Q: The target is flagellar protein FlgN from Ignavibacteria bacterium, with this sequence: MEIKELTASLVNQKNNLTSLLNAALQKQKALVNFDYAGLEDSITREEKAIAFITEGEKGRIKILSELYSRYSISNRTFKLSEFLENTRGLLDAKSQKQIAVTEKELKELITRVSMVNQQNKFLIENSRAFIKETVSRILNARRSLLDKKV
The starting binder, a minibinder of 70 residues, is: SIFSKEDIEEQLKNLKEFIKAAFGEDFEGLSEEEKLEVFKEFIKNQIENAKKANLKELAEQLEEYLKELE

In silico complex, binder last:
Amino acid sequence: MEIKELTASLVNQKNNLTSLLNAALQKQKALVNFDYAGLEDSITREEKAIAFITEGEKGRIKILSELYSRYSISNRTFKLSEFLENTRGLLDAKSQKQIAVTEKELKELITRVSMVNQQNKFLIENSRAFIKETVSRILNARRSLLDKKV
Amino acid sequence: SIFSKEDIEEQLKNLKEFIKAAFGEDFEGLSEEEKLEVFKEFIKNQIENAKKANLKELAEQLEEYLKELE
């Protein structure tokens, strides 16, 4: 198992997380636009991205296990930061820097996805009663106008 | 995992309840102008709620969306 396979696995997860972020942003736009079809589509895309992330995580863990065996490292954590610490002096500086940069990008994507998901949850949780009340107010005003004599 | 399956399932349930409430017979019976009024009032209410919850970034994003409607 080569270090290049770890790098490719991380790039794949970066792409999967980007797809999830885009689905979450599409969901937010559909919520604020009352776009029912857009909401249904964003849910489908979100579920698909989560499945790809789950499979990519299994692949990443497998590659890390094989690299730990190759370098005779007994520590079996699957945190990328701990892998870099345990292989200090065993990897060339270029590879170690590339993996560290990619780890930072993955953490930033995870933070962004989490933030957008919390925003979407907030928008959904407080909307139902307000929308129902607003619609009722408009309908009552319409009925008042229609009840007036011609 | 980044997201629990239980959280996703709960969010999907809540989203479907939102859709049923927001797109029910009463809402669908509104004129296009009345629907736009509901949409604007919804965004304004969510801006107020986001500010009260100290969610400044969300409040700013919602204010930008509202400007696009006006």
All structures here are predicted, and the binding labels are derived from interface scores on those predictions, so nothing has been measured. The first mutant carries two edits, L15D in helix 1 and L58F in helix 3. In the starting design, the binder's L15 lies against the target's L39, I43 and I124, and its L58 against Q119 and F122. Any predicted binding penalty from L15D plus L58F?

A: None; the pair is a predicted bonus, and both edits carry forward into the current lead. D15 now forms a salt bridge with the target's K27 and still touches I43, though it sits near the like-charged E46. F58 keeps Q119 and F122 and adds L123. A fair inference is that the new charge pairing and the larger ring both help, but the edits arrived together, so neither can be credited alone.

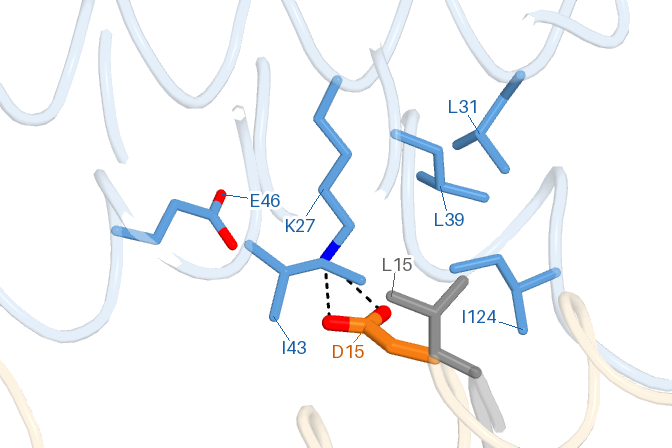
Close-up of L15D, with the old side chain in gray, the new one in orange and the target's residues, including K27, I43 and E46, in blue. Each close-up shows one of several predicted models, with close polar atoms joined by dashes; a bond that most other predictions lack is treated as absent in the text.

Q: Next, A21I in helix 1 comes with E34D at the start of helix 2. The binder's A21 rests on the target's R128, while E34 touches I138 and forms a salt bridge with R142. Is the A21I, E34D variant predicted to be the better binder here?

A: No, it is predicted comparable, so the current lead stays as it was. I21 keeps R128 and reaches K132 as well. D34 holds on to both I138 and the salt bridge with R142. The likely reason is that little of substance changes: aspartate carries the same charge as glutamate, and the extra bulk at 21 lands beside a charged lysine.

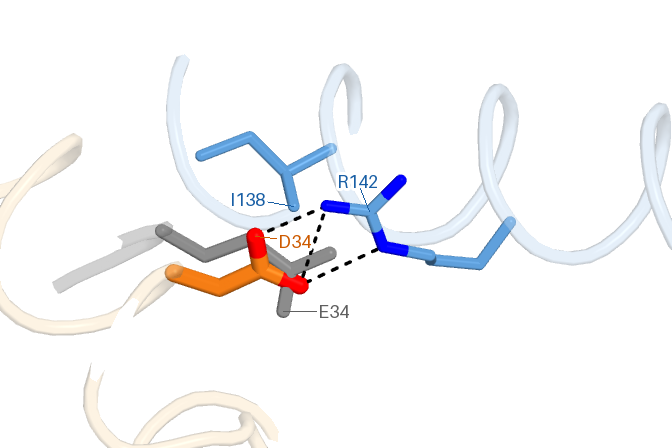
Close-up of E34D, with the target's I138 and R142.

Q: Now F39A in helix 2 together with F58Y in helix 3. The binder's F39 covers the target's V32, N33 and F34, and F58 covers Q119, F122 and L123. How would you classify the predicted effect of the two edits on interface affinity: enhancing, neutral or detrimental?

A: Neutral, by prediction, and neither edit is kept. A39 only grazes V32 and F34. Y58 stays against Q119 and F122, and its side chain hydrogen-bonds to the backbone of Q119, but it lets go of L123. Elsewhere, the binder's Y65 gains a hydrogen bond to Q28. Perhaps the new polar contacts make up for the greasy surface lost at 39, though this mutant can't separate the two edits.

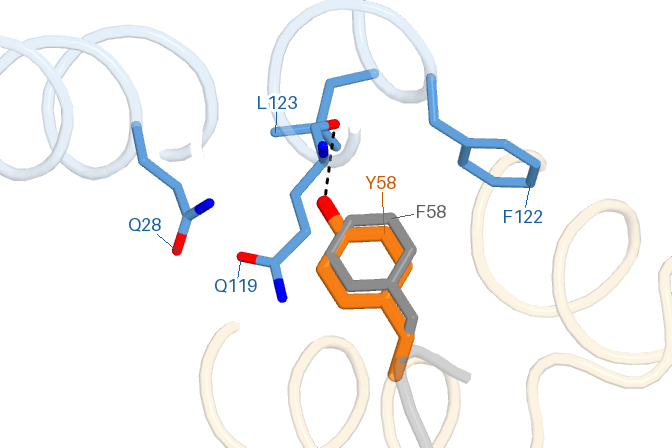
Close-up of F58Y, with the target's Q28, Q119, F122 and L123.

Q: A single edit this time: E34K in helix 2. E34 is the residue that touches the target's I138 and forms the salt bridge with R142. I would like to ask, if you don't mind, whether E34K is bad news for the predicted binding.

A: No, neither good nor bad: the mutant is predicted to bind about as well as the current lead, which doesn't change. K34 still lies against I138, but the salt bridge is gone, since lysine and arginine are both positive. The inference is that this salt bridge adds little to the predicted interface.

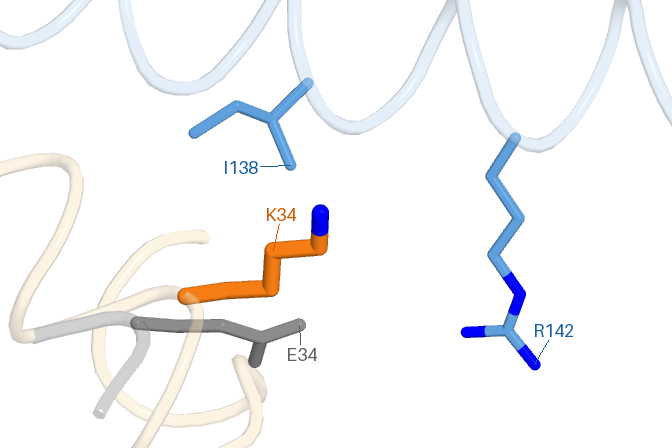
Close-up of E34K, with the target's I138 and R142.

Q: Three edits together: D15Y and A22M in helix 1, and F27W in the loop after it. In the current lead, D15 pairs with the target's K27 and touches I43, A22 just brushes I131, and F27 lies against F34 and V135. Would you kindly tell me whether this variant looks like a gain or a loss for predicted binding?

A: Seemingly a loss, so the current lead stands. Y15 touches K27, I43 and I124 but gives up the salt bridge. M22 reaches F34 and I131, while W27 keeps F34 and drops V135. Further off, the binder's Q46 loses its hydrogen bond to the backbone of L123, and L62 loses its contact with L123. Fitting three larger side chains at once may shift the binder, but no single edit can be blamed.

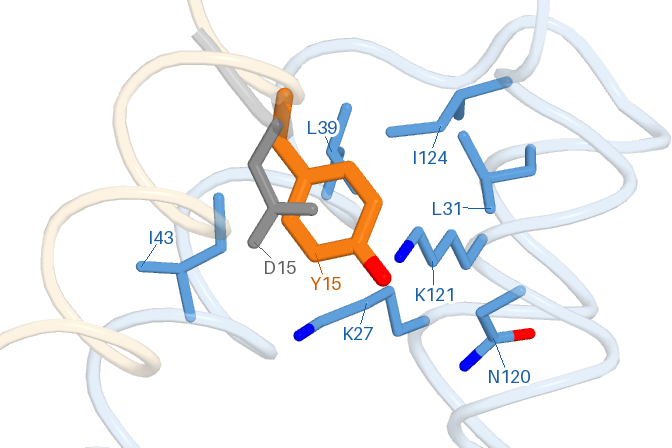
Close-up of D15Y, with target residues including K27, I43 and I124.

Q: The next edit is I43V in helix 2, where the binder's I43 rests on the target's V32. Does I43V reduce the predicted affinity for the target?

A: No, it is predicted to leave it as is, and I43 stays in the current lead. V43 only skims V32. Valine is just slightly smaller than isoleucine and equally greasy, which probably explains why so little changes.

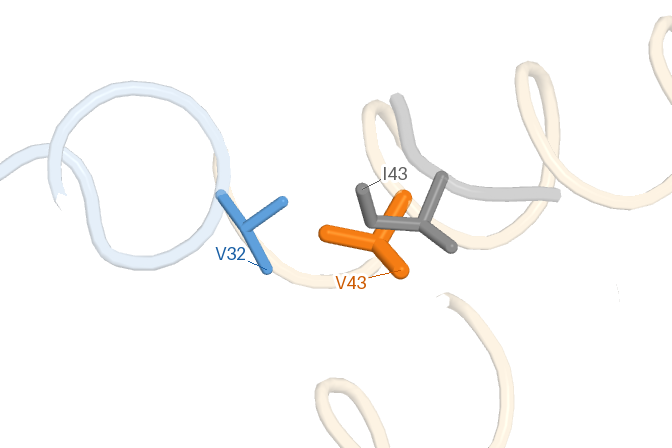
Close-up of I43V, with the target's V32.

Q: Another set of three: I8M in helix 1, Q46V in helix 2 and L62V in helix 3. I8 sits against the target's I50. Q46 touches L123 and hydrogen-bonds to its backbone, and L62 also touches L123. Any predicted binding penalty from these?

A: Yes, a predicted penalty, and none of the three is kept. M8 still meets I50. V46 keeps L123 but has no side-chain group to hydrogen-bond with. V62 swaps L123 for V32. The binder's N45 and N49 pick up hydrogen bonds at the target's N126, yet F18 loses F34 and F42 loses F130. The shorter side chain at 62 may be part of the cost, but the edits aren't separated.

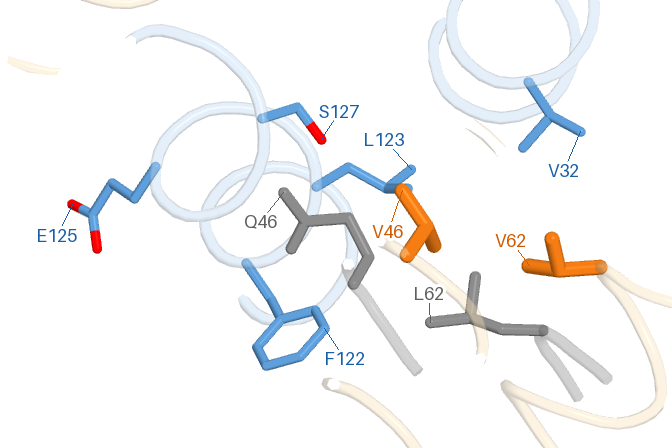
Close-up of Q46V and L62V, with target residues including V32, F122 and L123.

Q: F58S, alone, in helix 3. The binder's F58 covers the target's Q119, F122 and L123. Is the F58S variant predicted to be the better binder here?

A: No, it is predicted worse, and F58 remains in the current lead. S58 has no lasting contact with the target. The binder's F18 also loses F34, and I43 loses V32, while a few contacts appear near the start of the chain. Since this is the only edit, the loss can be tied to position 58: a small, polar serine can't cover the greasy patch that the ring did.

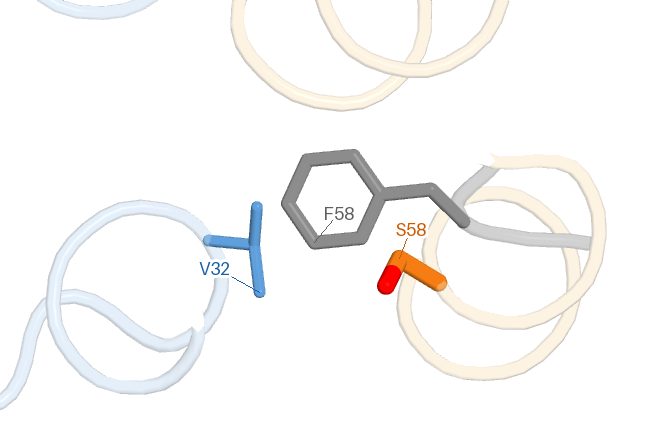
Close-up of F58S, the old binder laid onto the new pose, with the target's V32.

Q: Position 58 again, now as F58Q, with L55P in the loop before helix 3 and L62F within that helix. L55 touches the target's F122, F58 touches Q119, F122 and L123, and L62 touches L123. What is the predicted effect on interface affinity: enhancing, neutral or detrimental?

A: Detrimental, and by a wide margin in the prediction; the current lead is unchanged. The model finds no trustworthy placement for this mutant, so its contacts can't be read. Putting polar glutamine where a greasy ring sat may well contribute, and proline can stiffen or bend a chain, but the three edits can't be told apart.

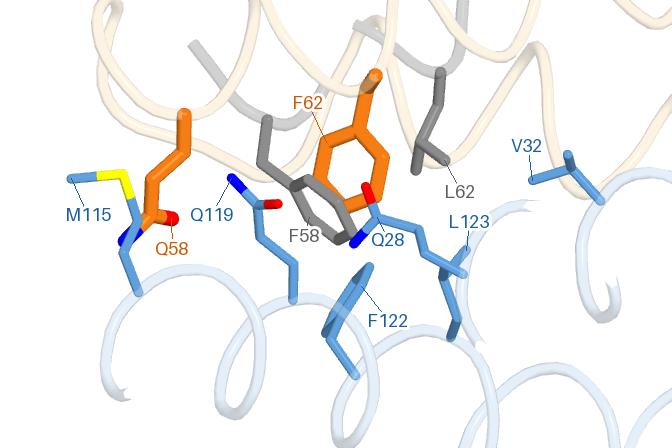
Close-up of F58Q and L62F, with target residues including V32, Q119, F122 and L123.

Q: E41S in helix 2, on its own. The binder's E41 lies beside the target's F130 and T134. I would like to ask, if you don't mind, whether E41S is bad news for the predicted binding.

A: No, neither good nor bad; the prediction is a tie, and E41 stays. S41 still touches F130 and gives up T134. The negative charge and extra length of glutamate seem to count for little here.

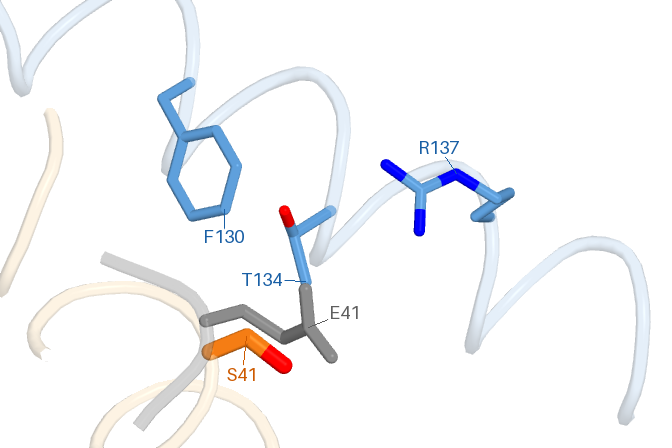
Close-up of E41S, with the target's F130, T134 and R137.

Q: Back to helix 1 with D15S. D15 forms the salt bridge with the target's K27, touches I43 and sits near the like-charged E46. Would you kindly tell me whether D15S looks like a gain or a loss for predicted binding?

A: Seemingly neither; the prediction calls it a wash, and D15 is kept. S15 hydrogen-bonds to K27 and still touches I43. Nearby, the binder's K16 gains a salt bridge with E47, while Q11 loses its hydrogen bond to E46. It seems that a small polar side chain can engage K27 about as usefully as a charged one.

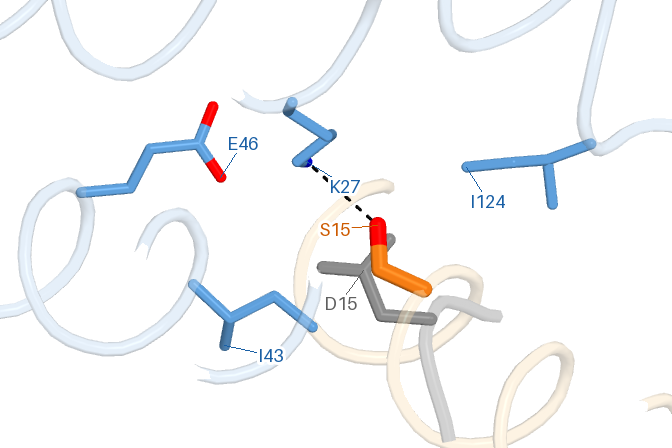
Close-up of D15S, with the target's K27, I43, E46 and I124.

Q: I43Y, at the helix 2 position where valine was tried. I43 rests on the target's V32. Does I43Y reduce the predicted affinity?

A: Yes, it is predicted to reduce it, so I43 stays. Y43 keeps V32 and its side chain even hydrogen-bonds to that residue's backbone. But the binder's F18 loses F34, and F42 loses F130. The likely trouble is size: the bulky ring may push neighbors out of place, which the slightly smaller valine did not do.

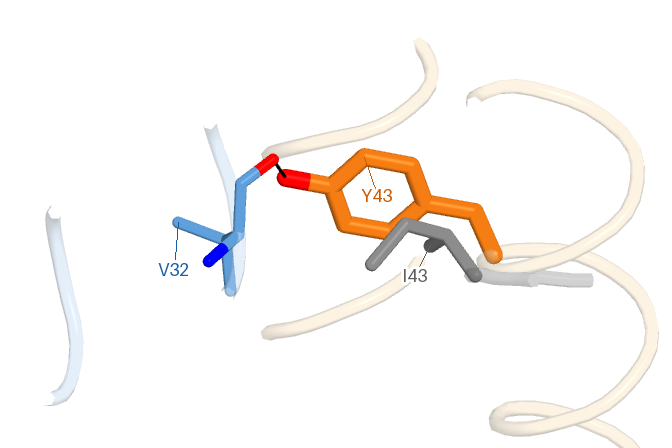
Close-up of I43Y, with the target's V32.

Q: Three edits: I2W near the start of the chain, F27M in the loop after helix 1 and Q46E in helix 2. I2 touches the target's I110. F27 lies against F34 and V135, and Q46 touches L123 and hydrogen-bonds to its backbone. Any predicted binding penalty from this set?

A: None; it's a predicted bonus, and all three edits join the current lead. W2 reaches L17, I53 and I110. M27 keeps F34 but not V135, and E46 keeps L123 without the hydrogen bond. The clearest gain in contact is at 2, where a large aromatic side chain covers more of a greasy patch. That is suggestive only, as the three edits came together.

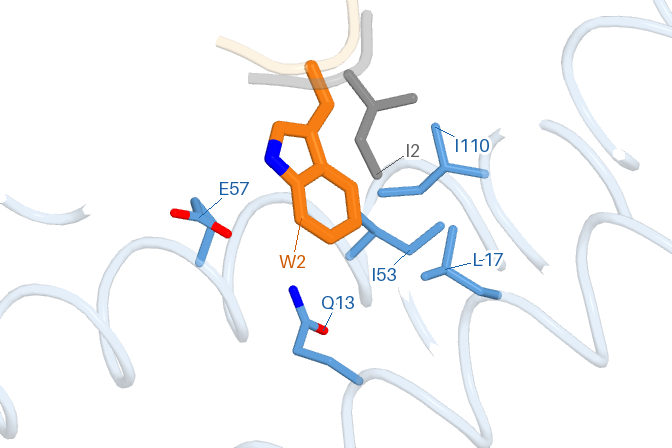
Close-up of I2W, with target residues including L17, I53 and I110.

Q: F23H, at the end of helix 1. The binder's F23 lies against the target's F34 and Y36. Is the F23H variant predicted to be the better binder here?

A: No, it is predicted far worse, and F23 stays. H23 keeps Y36 but loses F34. The binder's D26 gains a salt bridge with R128, which evidently doesn't rescue the mutant. Histidine is more polar than phenylalanine, so it probably suits this greasy pocket poorly.

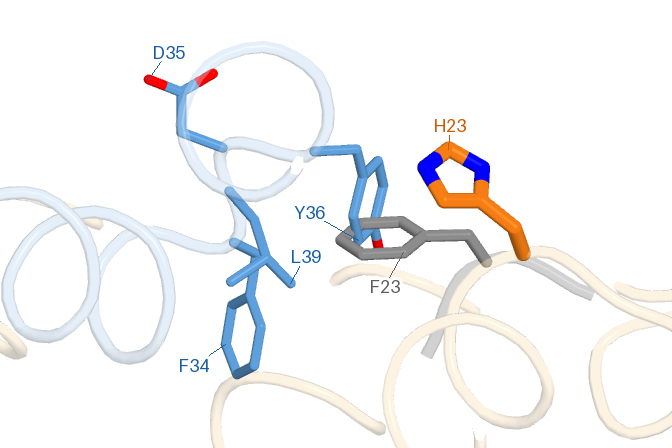
Close-up of F23H, with the target's F34, D35, Y36 and L39.

Q: Position 21 in helix 1 again, now as A21R alone. In the current lead, A21 touches the target's R128 and I131. How would you classify the predicted effect: enhancing, neutral or detrimental?

A: Enhancing, by prediction, and R21 is carried forward. The contacts don't explain why. R21 lies along R128, another positive charge, which would normally be unfavorable, and I131 is lost. Near the start of the chain, the binder's F3 gains L17 and I110 and K5 gains I50, but W2 loses I53 and F18 loses F34.

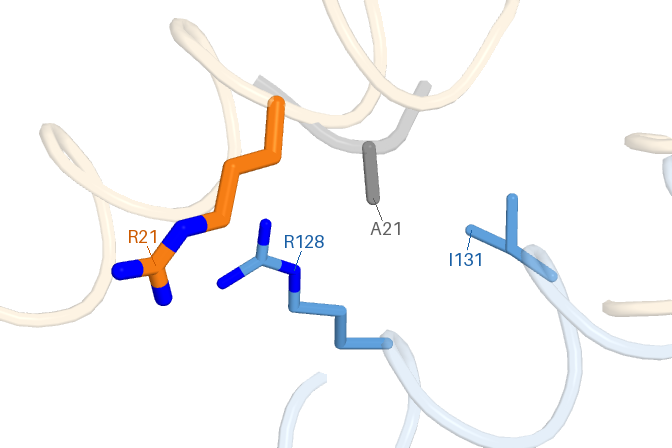
Close-up of A21R, with the target's R128 and I131.

Q: Then R21Q, at that same position. R21 lies along the target's R128, like charge beside like charge. I would like to ask, if you don't mind, whether R21Q is bad news for the predicted binding.

A: Yes, it's bad news: the mutant is predicted worse, and R21 stays. Q21 still touches R128 and now hydrogen-bonds to it, which looks like the friendlier arrangement. The binder's F42 loses I131, but that is thin evidence. As with the arginine edit, the contacts leave the result unexplained.

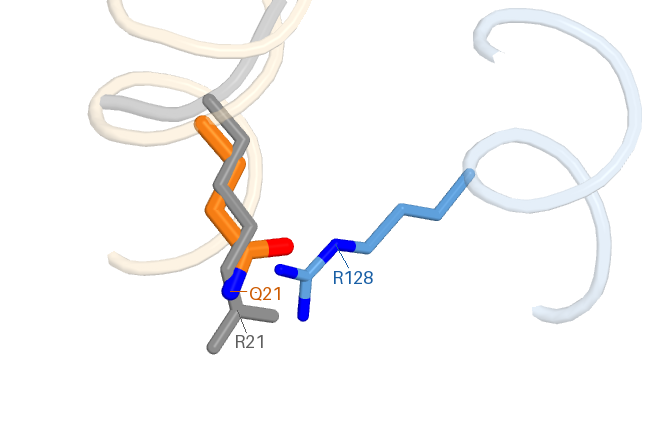
Close-up of R21Q, with the target's R128.

Q: G29D, in the loop between helices 1 and 2. G29 has no side chain, but its backbone hydrogen-bonds to the target's R142. Would you kindly tell me whether G29D looks like a gain or a loss for predicted binding?

A: Seemingly a loss, and a large one in the prediction, so G29 stays. D29 keeps the backbone hydrogen bond to R142. What goes missing is elsewhere: the binder's F3 loses I110, and D26 loses R128. Perhaps there is simply no room for a side chain in this tight loop, though the contacts don't show it directly.

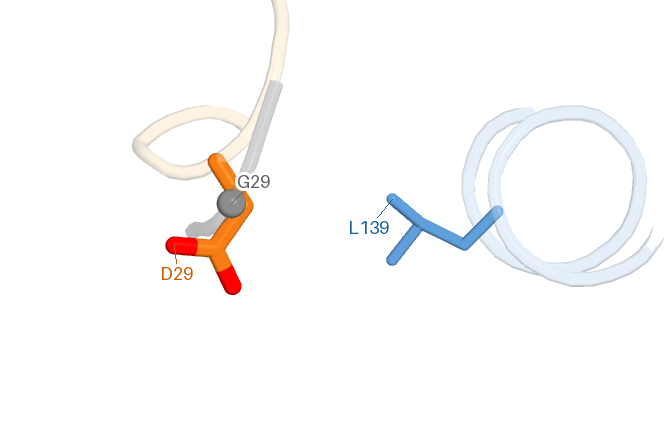
Close-up of G29D, with the target's L139.

Q: Now W2I near the start of the chain, with E46N in helix 2. The binder's W2 covers the target's L106 and I110, and E46 touches L123. Does the pair reduce the predicted affinity?

A: Yes, it is predicted to reduce it sharply, and the current lead keeps W2 and E46. I2 retains I110 but no longer reaches L106. N46 keeps L123 and adds a hydrogen bond to S127. The smaller side chain at 2 covers less greasy surface, a plausible reason, although the change at 46 came with it.

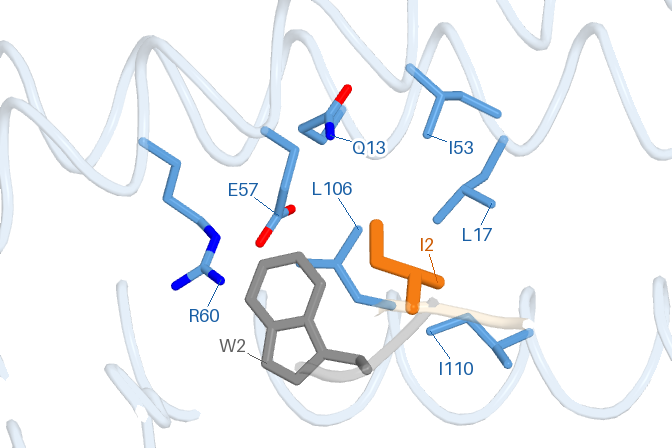
Close-up of W2I, with target residues including L17, I53, L106 and I110.

Q: F23Y at the end of helix 1, with Q61L in helix 3. F23 lies against the target's F34, Y36 and L39, and Q61 barely reaches Q28. Any predicted binding penalty from these two?

A: Yes, a heavy predicted penalty, and neither edit is kept. Y23 touches L31, F34 and L39, and its side chain hydrogen-bonds to the backbone of L31, but Y36 is lost. L61 makes only faint contact with Q28 and Q119. The binder's F3 also loses L17, L20 and I110. The added hydroxyl may sit badly in a greasy pocket, though Q61L can't be ruled out as a contributor.

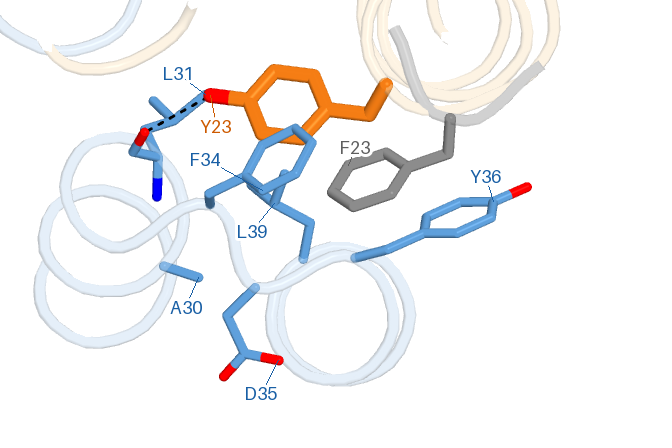
Close-up of F23Y, with target residues including L31, F34, Y36 and L39.

Q: Which design ends up as the overall best?

A: The one with R21, which holds I2W, L15D, A21R, F27M, Q46E and L58F. It is predicted to bind far better than the starting design. Its sequence is: SWFSKEDIEEQLKNDKEFIKRAFGEDMEGLSEEEKLEVFKEFIKNEIENAKKANLKEFAEQLEEYLKELE

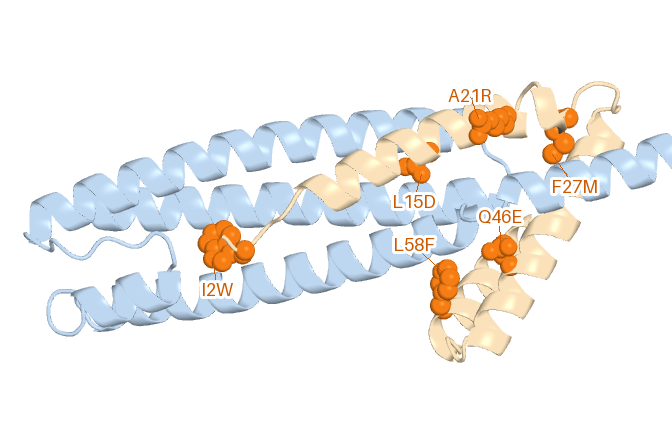
The whole final complex, with the target in pale blue, the binder in pale orange and the side chains that differ from the start as orange spheres.

Q: So what does this target want from a binder?

A: The predictions favor greasy side chains, well fitted, at a few key positions. At 23, keep phenylalanine against the target's F34, Y36 and L39: histidine alone is far worse, and tyrosine fares as badly in a pair. At 58, keep an aromatic ring over Q119 and F122. Serine alone is worse and glutamine falls in a failed trio, while tyrosine holds level alongside F39A. At 2, tryptophan over L106 and I110 looks better than isoleucine in both directions, but other edits came along each time.

Size matters too. At 43, isoleucine or valine suits V32, and tyrosine is predicted worse. At 29, leave the glycine alone.

Polar side chains have their place. At 15, aspartate and serine both engage K27 and are predicted equal, while tyrosine appears only in a losing trio. At 21, arginine is favored over alanine and glutamine for reasons the contacts don't reveal. Positions 34 and 41 are forgiving: losing the negative charge at either one makes no clear difference.

Some questions stay open. M27 and E46 arrived in a winning set and were never tested alone, and the edits at 8, 22, 55 and 62 appeared only in losing groups. The advice, then, is to protect the greasy contacts first, avoid polar swaps or excess bulk there, and not count on an added hydrogen bond to repay a poor fit.